# Substitutions in a minibinder against a Strongyloidea cyclin-like protein

The binder covered a largely helical surface of a cyclin-like domain-containing protein from Strongyloidea, where aromatic and aliphatic side chains lay among polar and charged ones. Both the structures and the changes in binding described here were predicted by a computational model, and none was measured.

Target sequence: MCSLPGSSTSDGTQGSIHKWYFTKEEANNTASIREHGFTPEKELTYRQQATRFIQVMVDQLNHNVHQRGKISQLCMCAAIMHMHRFFCFHSFKFFDYRDVAAACLFLAGKSEECPRKLELIVRVWWAKKFERHPNIPSNNHYIEAAQLIVQLENVILQTIGAFTFLTHKSS

Starting design, a 68-residue minibinder: MKLSKEKKKAFKSLLSKFSKAFTSGDLSLEELEIHYQLNSKAISILYDDDDDDDSDELIEKMEEFLSQ

Predicted structure:
Amino acid sequence: MCSLPGSSTSDGTQGSIHKWYFTKEEANNTASIREHGFTPEKELTYRQQATRFIQVMVDQLNHNVHQRGKISQLCMCAAIMHMHRFFCFHSFKFFDYRDVAAACLFLAGKSEECPRKLELIVRVWWAKKFERHPNIPSNNHYIEAAQLIVQLENVILQTIGAFTFLTHKSS
Amino acid sequence: MKLSKEKKKAFKSLLSKFSKAFTSGDLSLEELEIHYQLNSKAISILYDDDDDDDSDELIEKMEEFLSQ
């Protein structure tokens, strides 16, 4: 389990636009709750399922891997953090949490210097998502599946990279 | 209910066209979000079998996206 210590003790005087660190009220008022009828309990359940899907992927990616080559707890926690940030701004109604989980893990691997090849991420994600058809049937289908994960990574990067850029601006 | 052979062919053709639209690199963030939503649903219809059976509506929405 990853915990985010943390905080930003720096919530001083901010205007509305450069604030990505929402207040407690704003954190309880996510897109799923505000616009799409989720109760806070349902939203929490979906966040827990997304976290579990990341954990399931990491377990599979680490299967039969020497300890030194395993995906670290730090990398997994970074992926989980990206998922939580993403779903502050986007609804579970429109973004499948399993797809977001895979894209966040791919992104976190690159940013935490623990990269996995896209093909491995895509094949593990596919197998855990499509239980009746766990093997991607052809190279052409692989390319299309991989592009779905890459396009979602793009959306995630534009969502959280803008806020990361704003917070990193302190000099 | 299983997808007909003709609809499977239509979805595979549309997915190929969606792939080309993505690689063009000119989609705005809003367009990328819509592209993802349609793309993901089409893949799920082809490979999950448990679908909502609104496949005709999805085909229409995918064609509409490509026409813009």

The binder's second helix supplied most of the starting interface. It ran from target V155 and Q158, past F95, D99 and L148, to an aromatic cluster of W126, F130 and H141. The first helix met target Q147, V150 and Q151. Each variant was made from the working design, the best obtained up to that point, and compared with it. All substitutions were in the binder, and residues numbered 90 or higher belong to the target.

## 1. E33K+Y47R+D49H

E33K+Y47R+D49H sent computed binding sharply down. Binder E33 had rested against target F95 and V155, Y47 had occupied the aromatic cluster and hydrogen-bonded to H141, and loop residue D49 had no stable contact. The variant could not be placed reliably on the target, so its new contacts were unknown and no single substitution could be blamed.

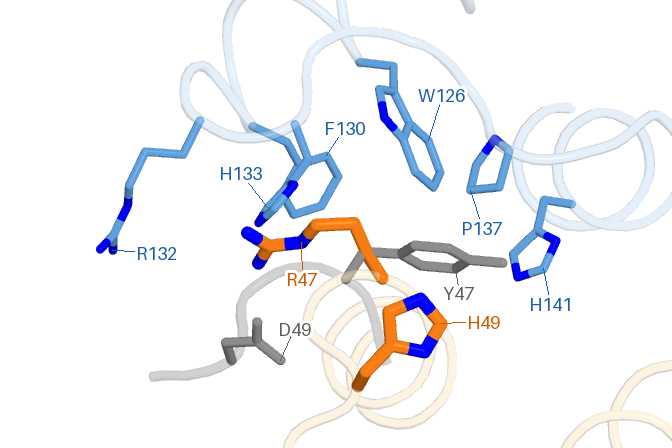
Y47R and D49H near target W126, F130, R132 and H141, with old side chains in gray, new ones in orange and target residues in blue. Here and below, any dashes link polar atoms that lie close in one sampled model; the text follows the consensus of the predictions, so the two can differ.

## 2. Y47D

With Y47D alone, computed binding fell steeply. The tyrosine, late in the second helix, had lain against target W126, F130, P137 and H141, whereas the aspartate variant had no dependable bound structure. A short, charged side chain probably could not replace a ring on this aromatic surface.

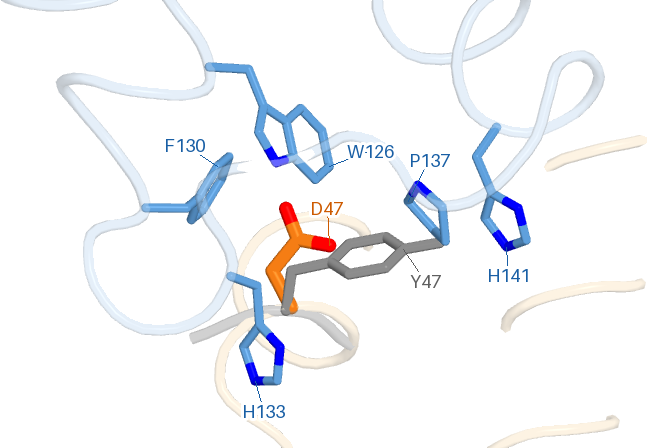
Y47D laid onto the earlier design's pose, beside target W126, F130, P137 and H141.

## 3. E33S+Y36W+I43Q

Computed binding dropped far with E33S+Y36W+I43Q. Binder Y36 had sat among target F95, L148, Q151 and L152, hydrogen-bonding to D99 and the D96 backbone, while I43 had met W126, F130 and L148. The variant's placement was uncertain. Losing the tyrosine hydroxyl, making position 43 polar or shortening residue 33 could each have contributed.

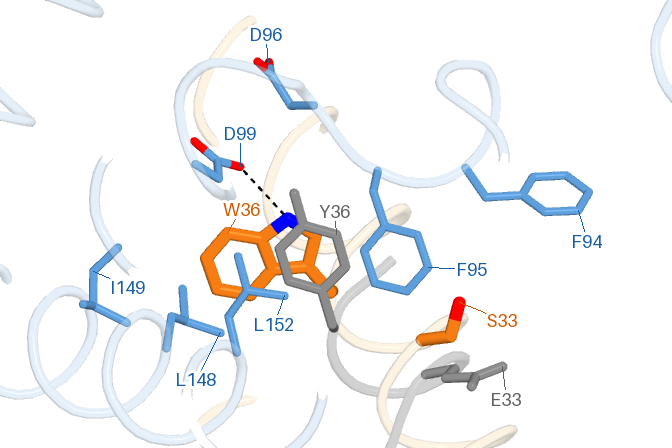
Y36W and E33S with target F95, D96, D99, L148 and L152.

## 4. L29K+S44E+D49W

L29K+S44E+D49W produced a large decrease in computed binding. Binder L29 had contacted target V155 and Q158, S44 had only grazed K129 and F130, and D49 had made no lasting contact. No trustworthy complex emerged. Replacing a leucine against the nonpolar V155 with a charged residue was one plausible, unisolated cause.

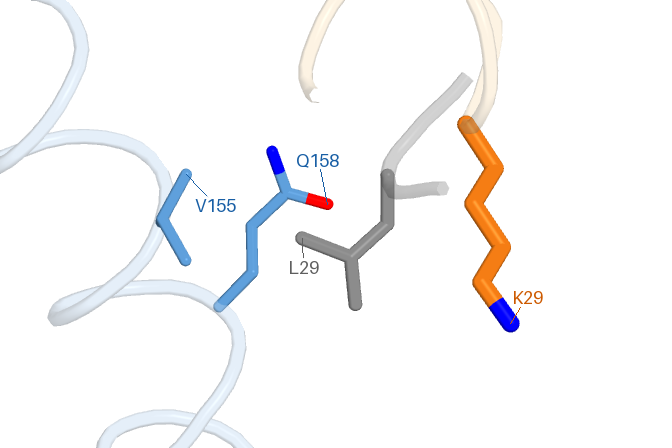
L29K laid onto the earlier design's pose, next to target V155 and Q158.

## 5. L32K

L32K raised computed binding by a large margin. The leucine, in the second helix, had scarcely reached target Q151, V155 and Q158. The lysine hydrogen-bonded to N154 and Q158, suggesting that a long side chain with a donor at its tip suited these amides better. Although binder H35 and Y36 lost contact with Q151, this variant became the working design.

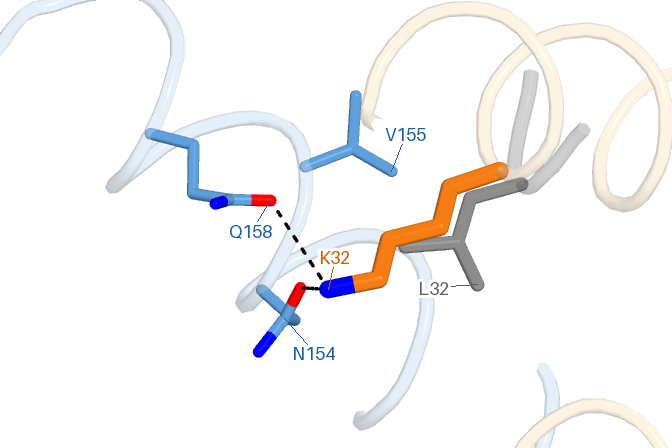
L32K beside target N154, V155 and Q158.

## 6. L29V+E33M+Q37N

Under L29V+E33M+Q37N, computed binding went down substantially. Binder V29 kept target Q158 but no longer reached V155. E33, which in the working design hydrogen-bonded to H90, gave way to a methionine that touched H90, F94, F95 and V155 without that bond. N37 stayed against F94 and bonded to its backbone, and D49 gained a salt bridge to R132. The additions evidently did not compensate, though the responsible substitution was unresolved.

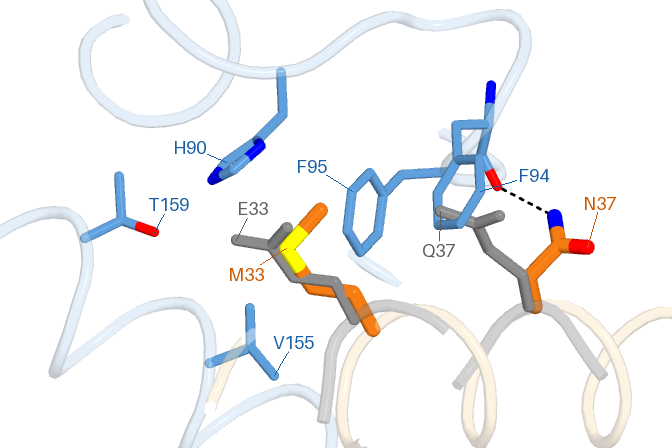
E33M and Q37N with target H90, F94, F95 and V155.

## 7. E33P

Computed binding declined with E33P. Proline gave up the glutamate's hydrogen bond to target H90 and only brushed F95 and V155. Nearby, binder L29 lost V155, K32 its bond to N154, and N39 its contact with L148. Proline lacks a backbone NH and may also have disturbed the second helix.

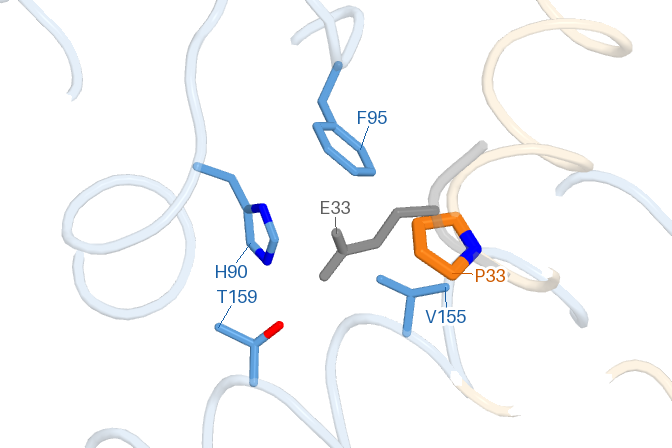
E33P near target H90, F95 and V155.

## 8. H35K+Q37F+Y47S

The combination H35K+Q37F+Y47S lowered computed binding greatly. Binder H35 had been marginal at target Q151, and Q37 had leaned on F94. Y47 had covered W126, F130, H133 and P137, with hydrogen bonds to W126 and the loop backbone. The model found no convincing arrangement for the variant. Removal of the ring was a likely contributor, given the Y47D result.

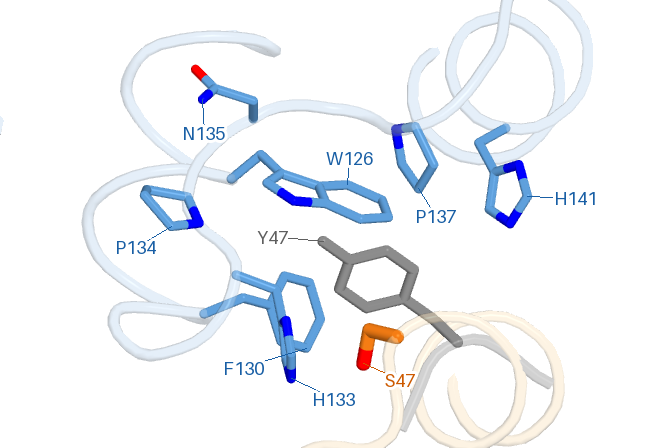
Y47S with target W126, F130, H133, N135 and P137.

## 9. L15K+H35W

L15K+H35W moved computed binding up. In the first helix, lysine turned a faint contact with target E144 into a salt bridge. In the second, tryptophan spread over Q147, L148 and Q151, where histidine had hardly met Q151. Binder F22 gained Q147 and V150, while K32 gained Q151 and lost its bond to N154. Charge pairing and a broader ring could both have helped, and both were carried forward.

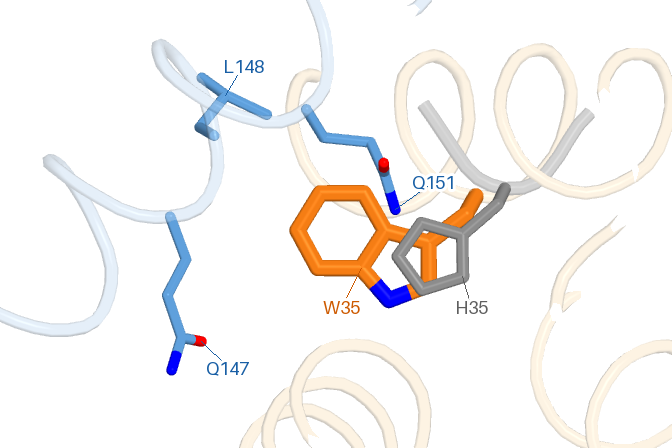
H35W beside target Q147, L148 and Q151.

## 10. F11L

F11L left computed binding essentially unchanged. Neither side chain at this first-helix position made a persistent target contact, which was consistent with the result, although binder E33 lost some contact with target H90. The working design kept F11.

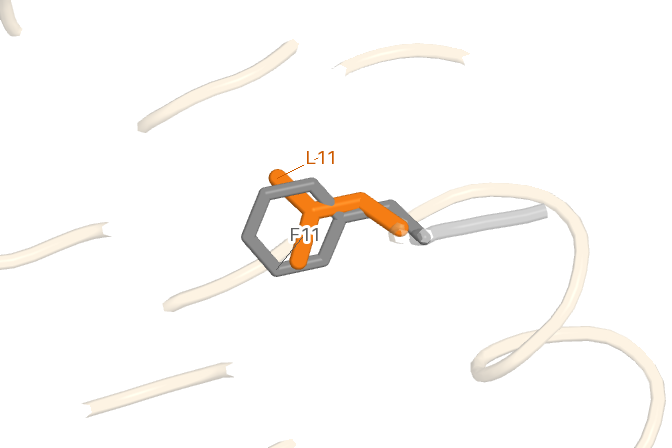
F11L, with no target residue close enough to be drawn.

## 11. E33I

A large fall in computed binding followed E33I. Isoleucine retained target F95 and V155 but lost H90 and its hydrogen bond. In the first helix, binder S19 and F22 lost Q147, and K15 lay less closely against E144. New bonds from S16 to E144 and D49 to H133 did not make up the difference. These distant changes suggested that the binder had shifted.

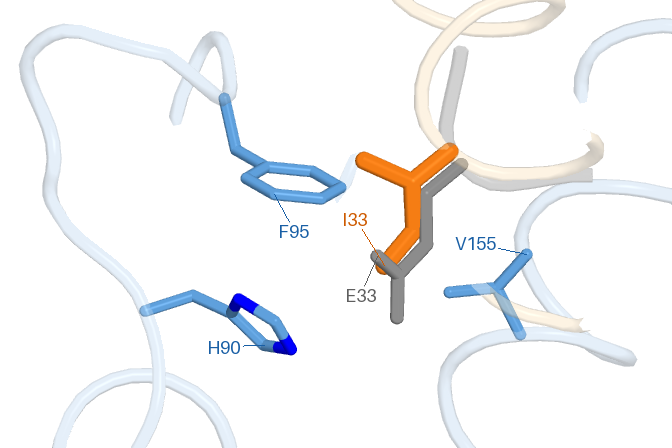
E33I with target H90, F95 and V155.

## 12. W35S

When W35S was introduced, computed binding dropped markedly. The tryptophan had covered target Q147, L148 and Q151, but serine only skimmed Q151, and binder F22 lost V150. Loop residues D49 and D50 gained polar contacts with H133 and R132 without rescuing the variant. This single substitution supported the inference that position 35 benefited from a broad ring.

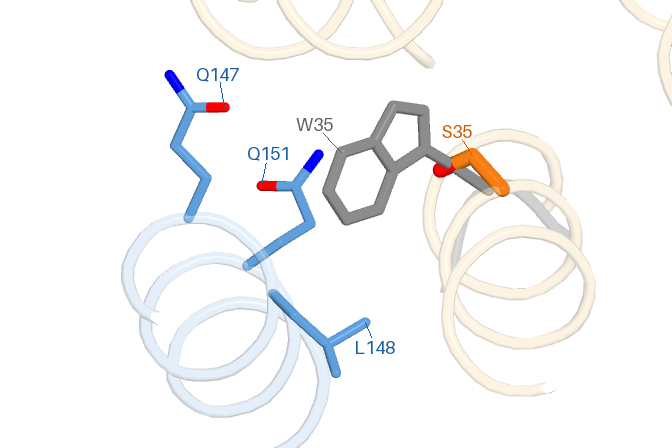
W35S next to target Q147, L148 and Q151.

## 13. E33M

E33M took computed binding far down. Methionine lay against target H90, F95 and V155, as glutamate had, but could not reproduce the hydrogen bond to H90. The first helix again loosened, at E144, Q147 and V150. Nonpolar contact alone thus seemed insufficient at position 33, perhaps because the carboxylate helped set the binder's orientation.

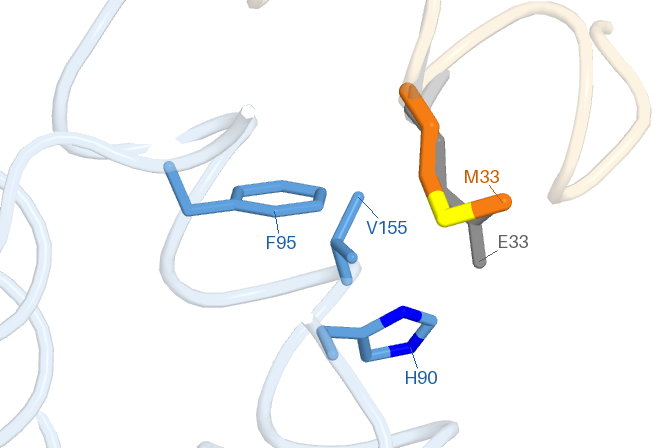
E33M beside target H90, F95 and V155.

## 14. F18L+F65L

Computed binding was much lower with F18L+F65L. Neither position, in the first and third helices respectively, held a target contact before or after. Nevertheless, binder F22 lost target Q147 and V150, and K32 exchanged its Q151 contact for a bond to N154. One or both phenylalanines may have supported the binder's own fold, an indirect effect that the contacts could not establish.

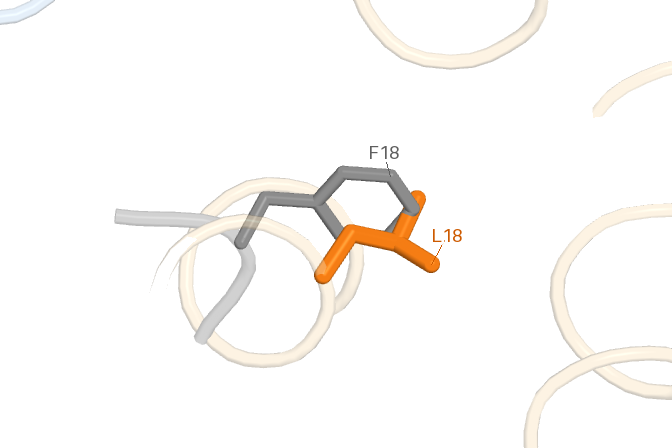
F18L, with no target residue near enough to be shown.

## 15. E33I+A42G

E33I+A42G also brought computed binding down heavily. Isoleucine again kept target F95 and V155 while losing H90, and the first helix lost contacts at E144 and Q147. Binder E57 gained a salt bridge to K93. Position 42 did not engage the target as either residue. Glycine can destabilize a helix, but E33I alone had already caused a large decrease.

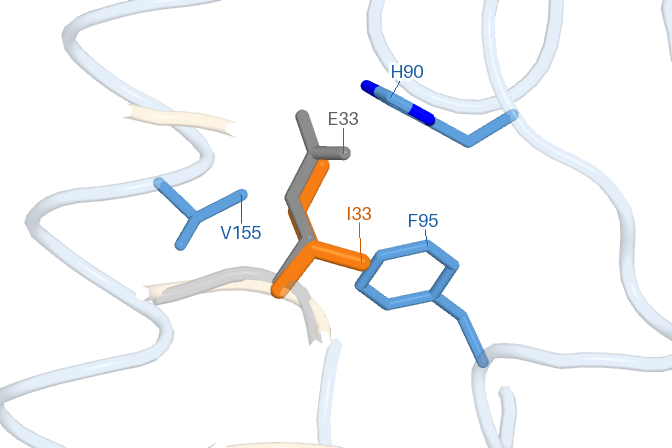
E33I near target H90, F95 and V155.

## 16. Y36E+Q37R

With Y36E+Q37R, computed binding plunged. Binder Y36 had filled the space by target F95, L148 and L152 and bonded to D99 and the D96 backbone, while Q37 had rested on F94 and F95. The variant's binding mode could not be determined. Glutamate would remove the ring and bring a negative charge near D99, a likely penalty that could not be separated from Q37R.

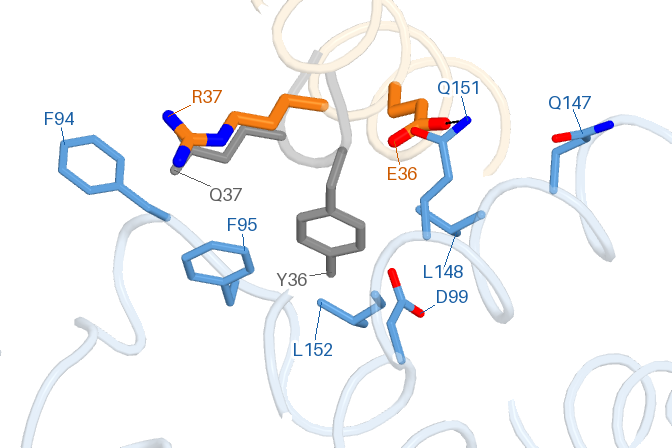
Y36E and Q37R with target F94, F95, D99, L148 and L152.

## 17. T23R+I43F+S44N

Computed binding went up with T23R+I43F+S44N. Binder I43 had contacted target W126 and F130, whereas the larger phenylalanine reached W126, E144, A145 and L148. N44 hydrogen-bonded to D96 and K129, where serine had made only glancing contact with K129 and F130. R23 remained as peripheral to Q147 as threonine had been. Fuller packing and the new bonds probably contributed, though no substitution was isolated. E33 lost H90, so that bond was not indispensable. All three substitutions entered the working design.

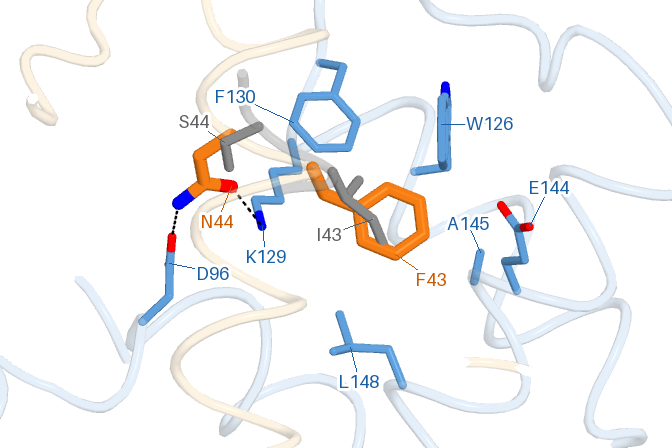
I43F and S44N among target D96, W126, K129, E144, A145 and L148.

## 18. K15Q+Y36W

K15Q+Y36W caused a steep decline in computed binding. Binder Q15 no longer held target E144. W36 kept F95, L148 and L152 and added Q151, but lacked the tyrosine's bonds to D99 and the D96 backbone. L29 also lost V155 and Q158, and F22 lost V150. The bulkier ring may have displaced the helix, although removing the lysine could also have mattered.

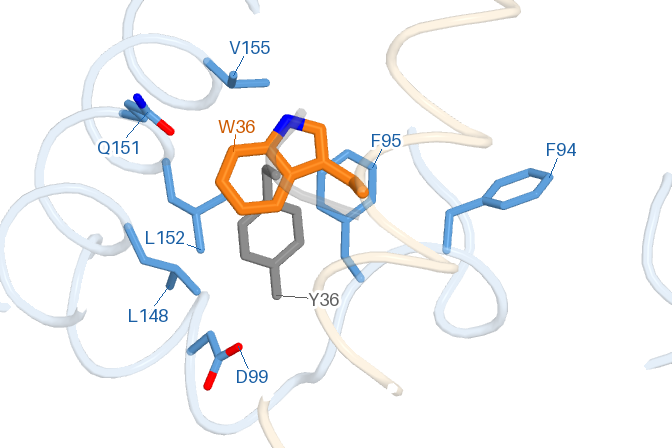
Y36W beside target F95, D99, L148, Q151 and L152.

## 19. K15S+Y36H+N39Y

For K15S+Y36H+N39Y, computed binding went down by a wide margin. Binder S15 lost target E144, and H36 retained F95, L148 and L152 but neither of the tyrosine's hydrogen bonds. Y39 kept the asparagine's L148 contact and bonded to the E144 backbone. E33 regained H90 but lost V155. The shared losses with the previous variant pointed to position 15, position 36 or both.

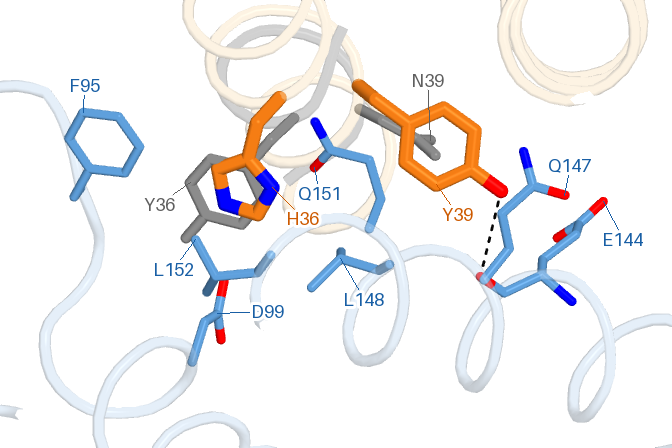
Y36H and N39Y with target F95, D99, E144 and L148.

## The final design and the target's preferences

The best design overall was variant 17, which carried L15K+T23R+L32K+H35W+I43F+S44N. Its computed binding was far above that of the starting design, and its interface was predicted with confidence.

Final sequence: MKLSKEKKKAFKSLKSKFSKAFRSGDLSLEEKEIWYQLNSKAFNILYDDDDDDDSDELIEKMEEFLSQ

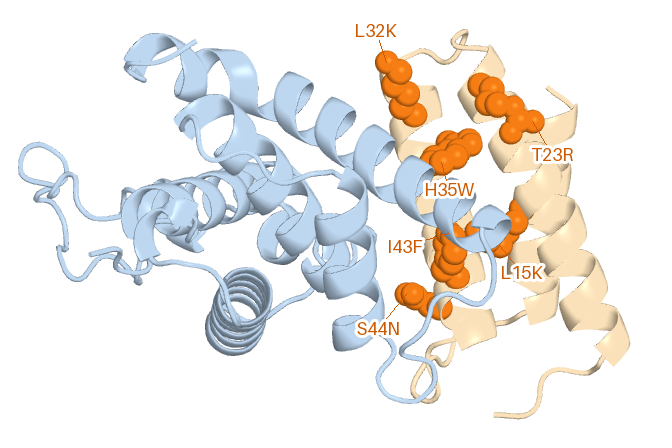
The whole final complex, with the target in pale blue, the binder in pale orange and the side chains that differ from the start as orange spheres.

The predictions favored a second helix that presented large rings to the target: Y47 at W126, F130 and H141, W35 across Q147, L148 and Q151, and Y36 between F95 and L148, within hydrogen-bonding reach of D99 and the D96 backbone. Single substitutions supported Y47 and W35. Position 36 was changed only in combinations, all unfavorable. Binder F22 and L29 supplied further packing against target V150 and V155.

Among polar residues, the predictions favored lysine at 32, near the target's amide side chains, and glutamate at 33, although neither kept its earlier hydrogen bonds in the final complex. K15 facing E144, F43 between W126 and L148, and N44 bridging D96 and K129 each arrived in favorable combinations, with less certain individual value.

The changes to avoid, on these predictions, were small side chains at 35 or 47, nonpolar residues or proline at 33, replacement of Y36, and shrinking F18 and F65 together. Added polar contacts from the binder's acidic loop did not offset losses along the helices.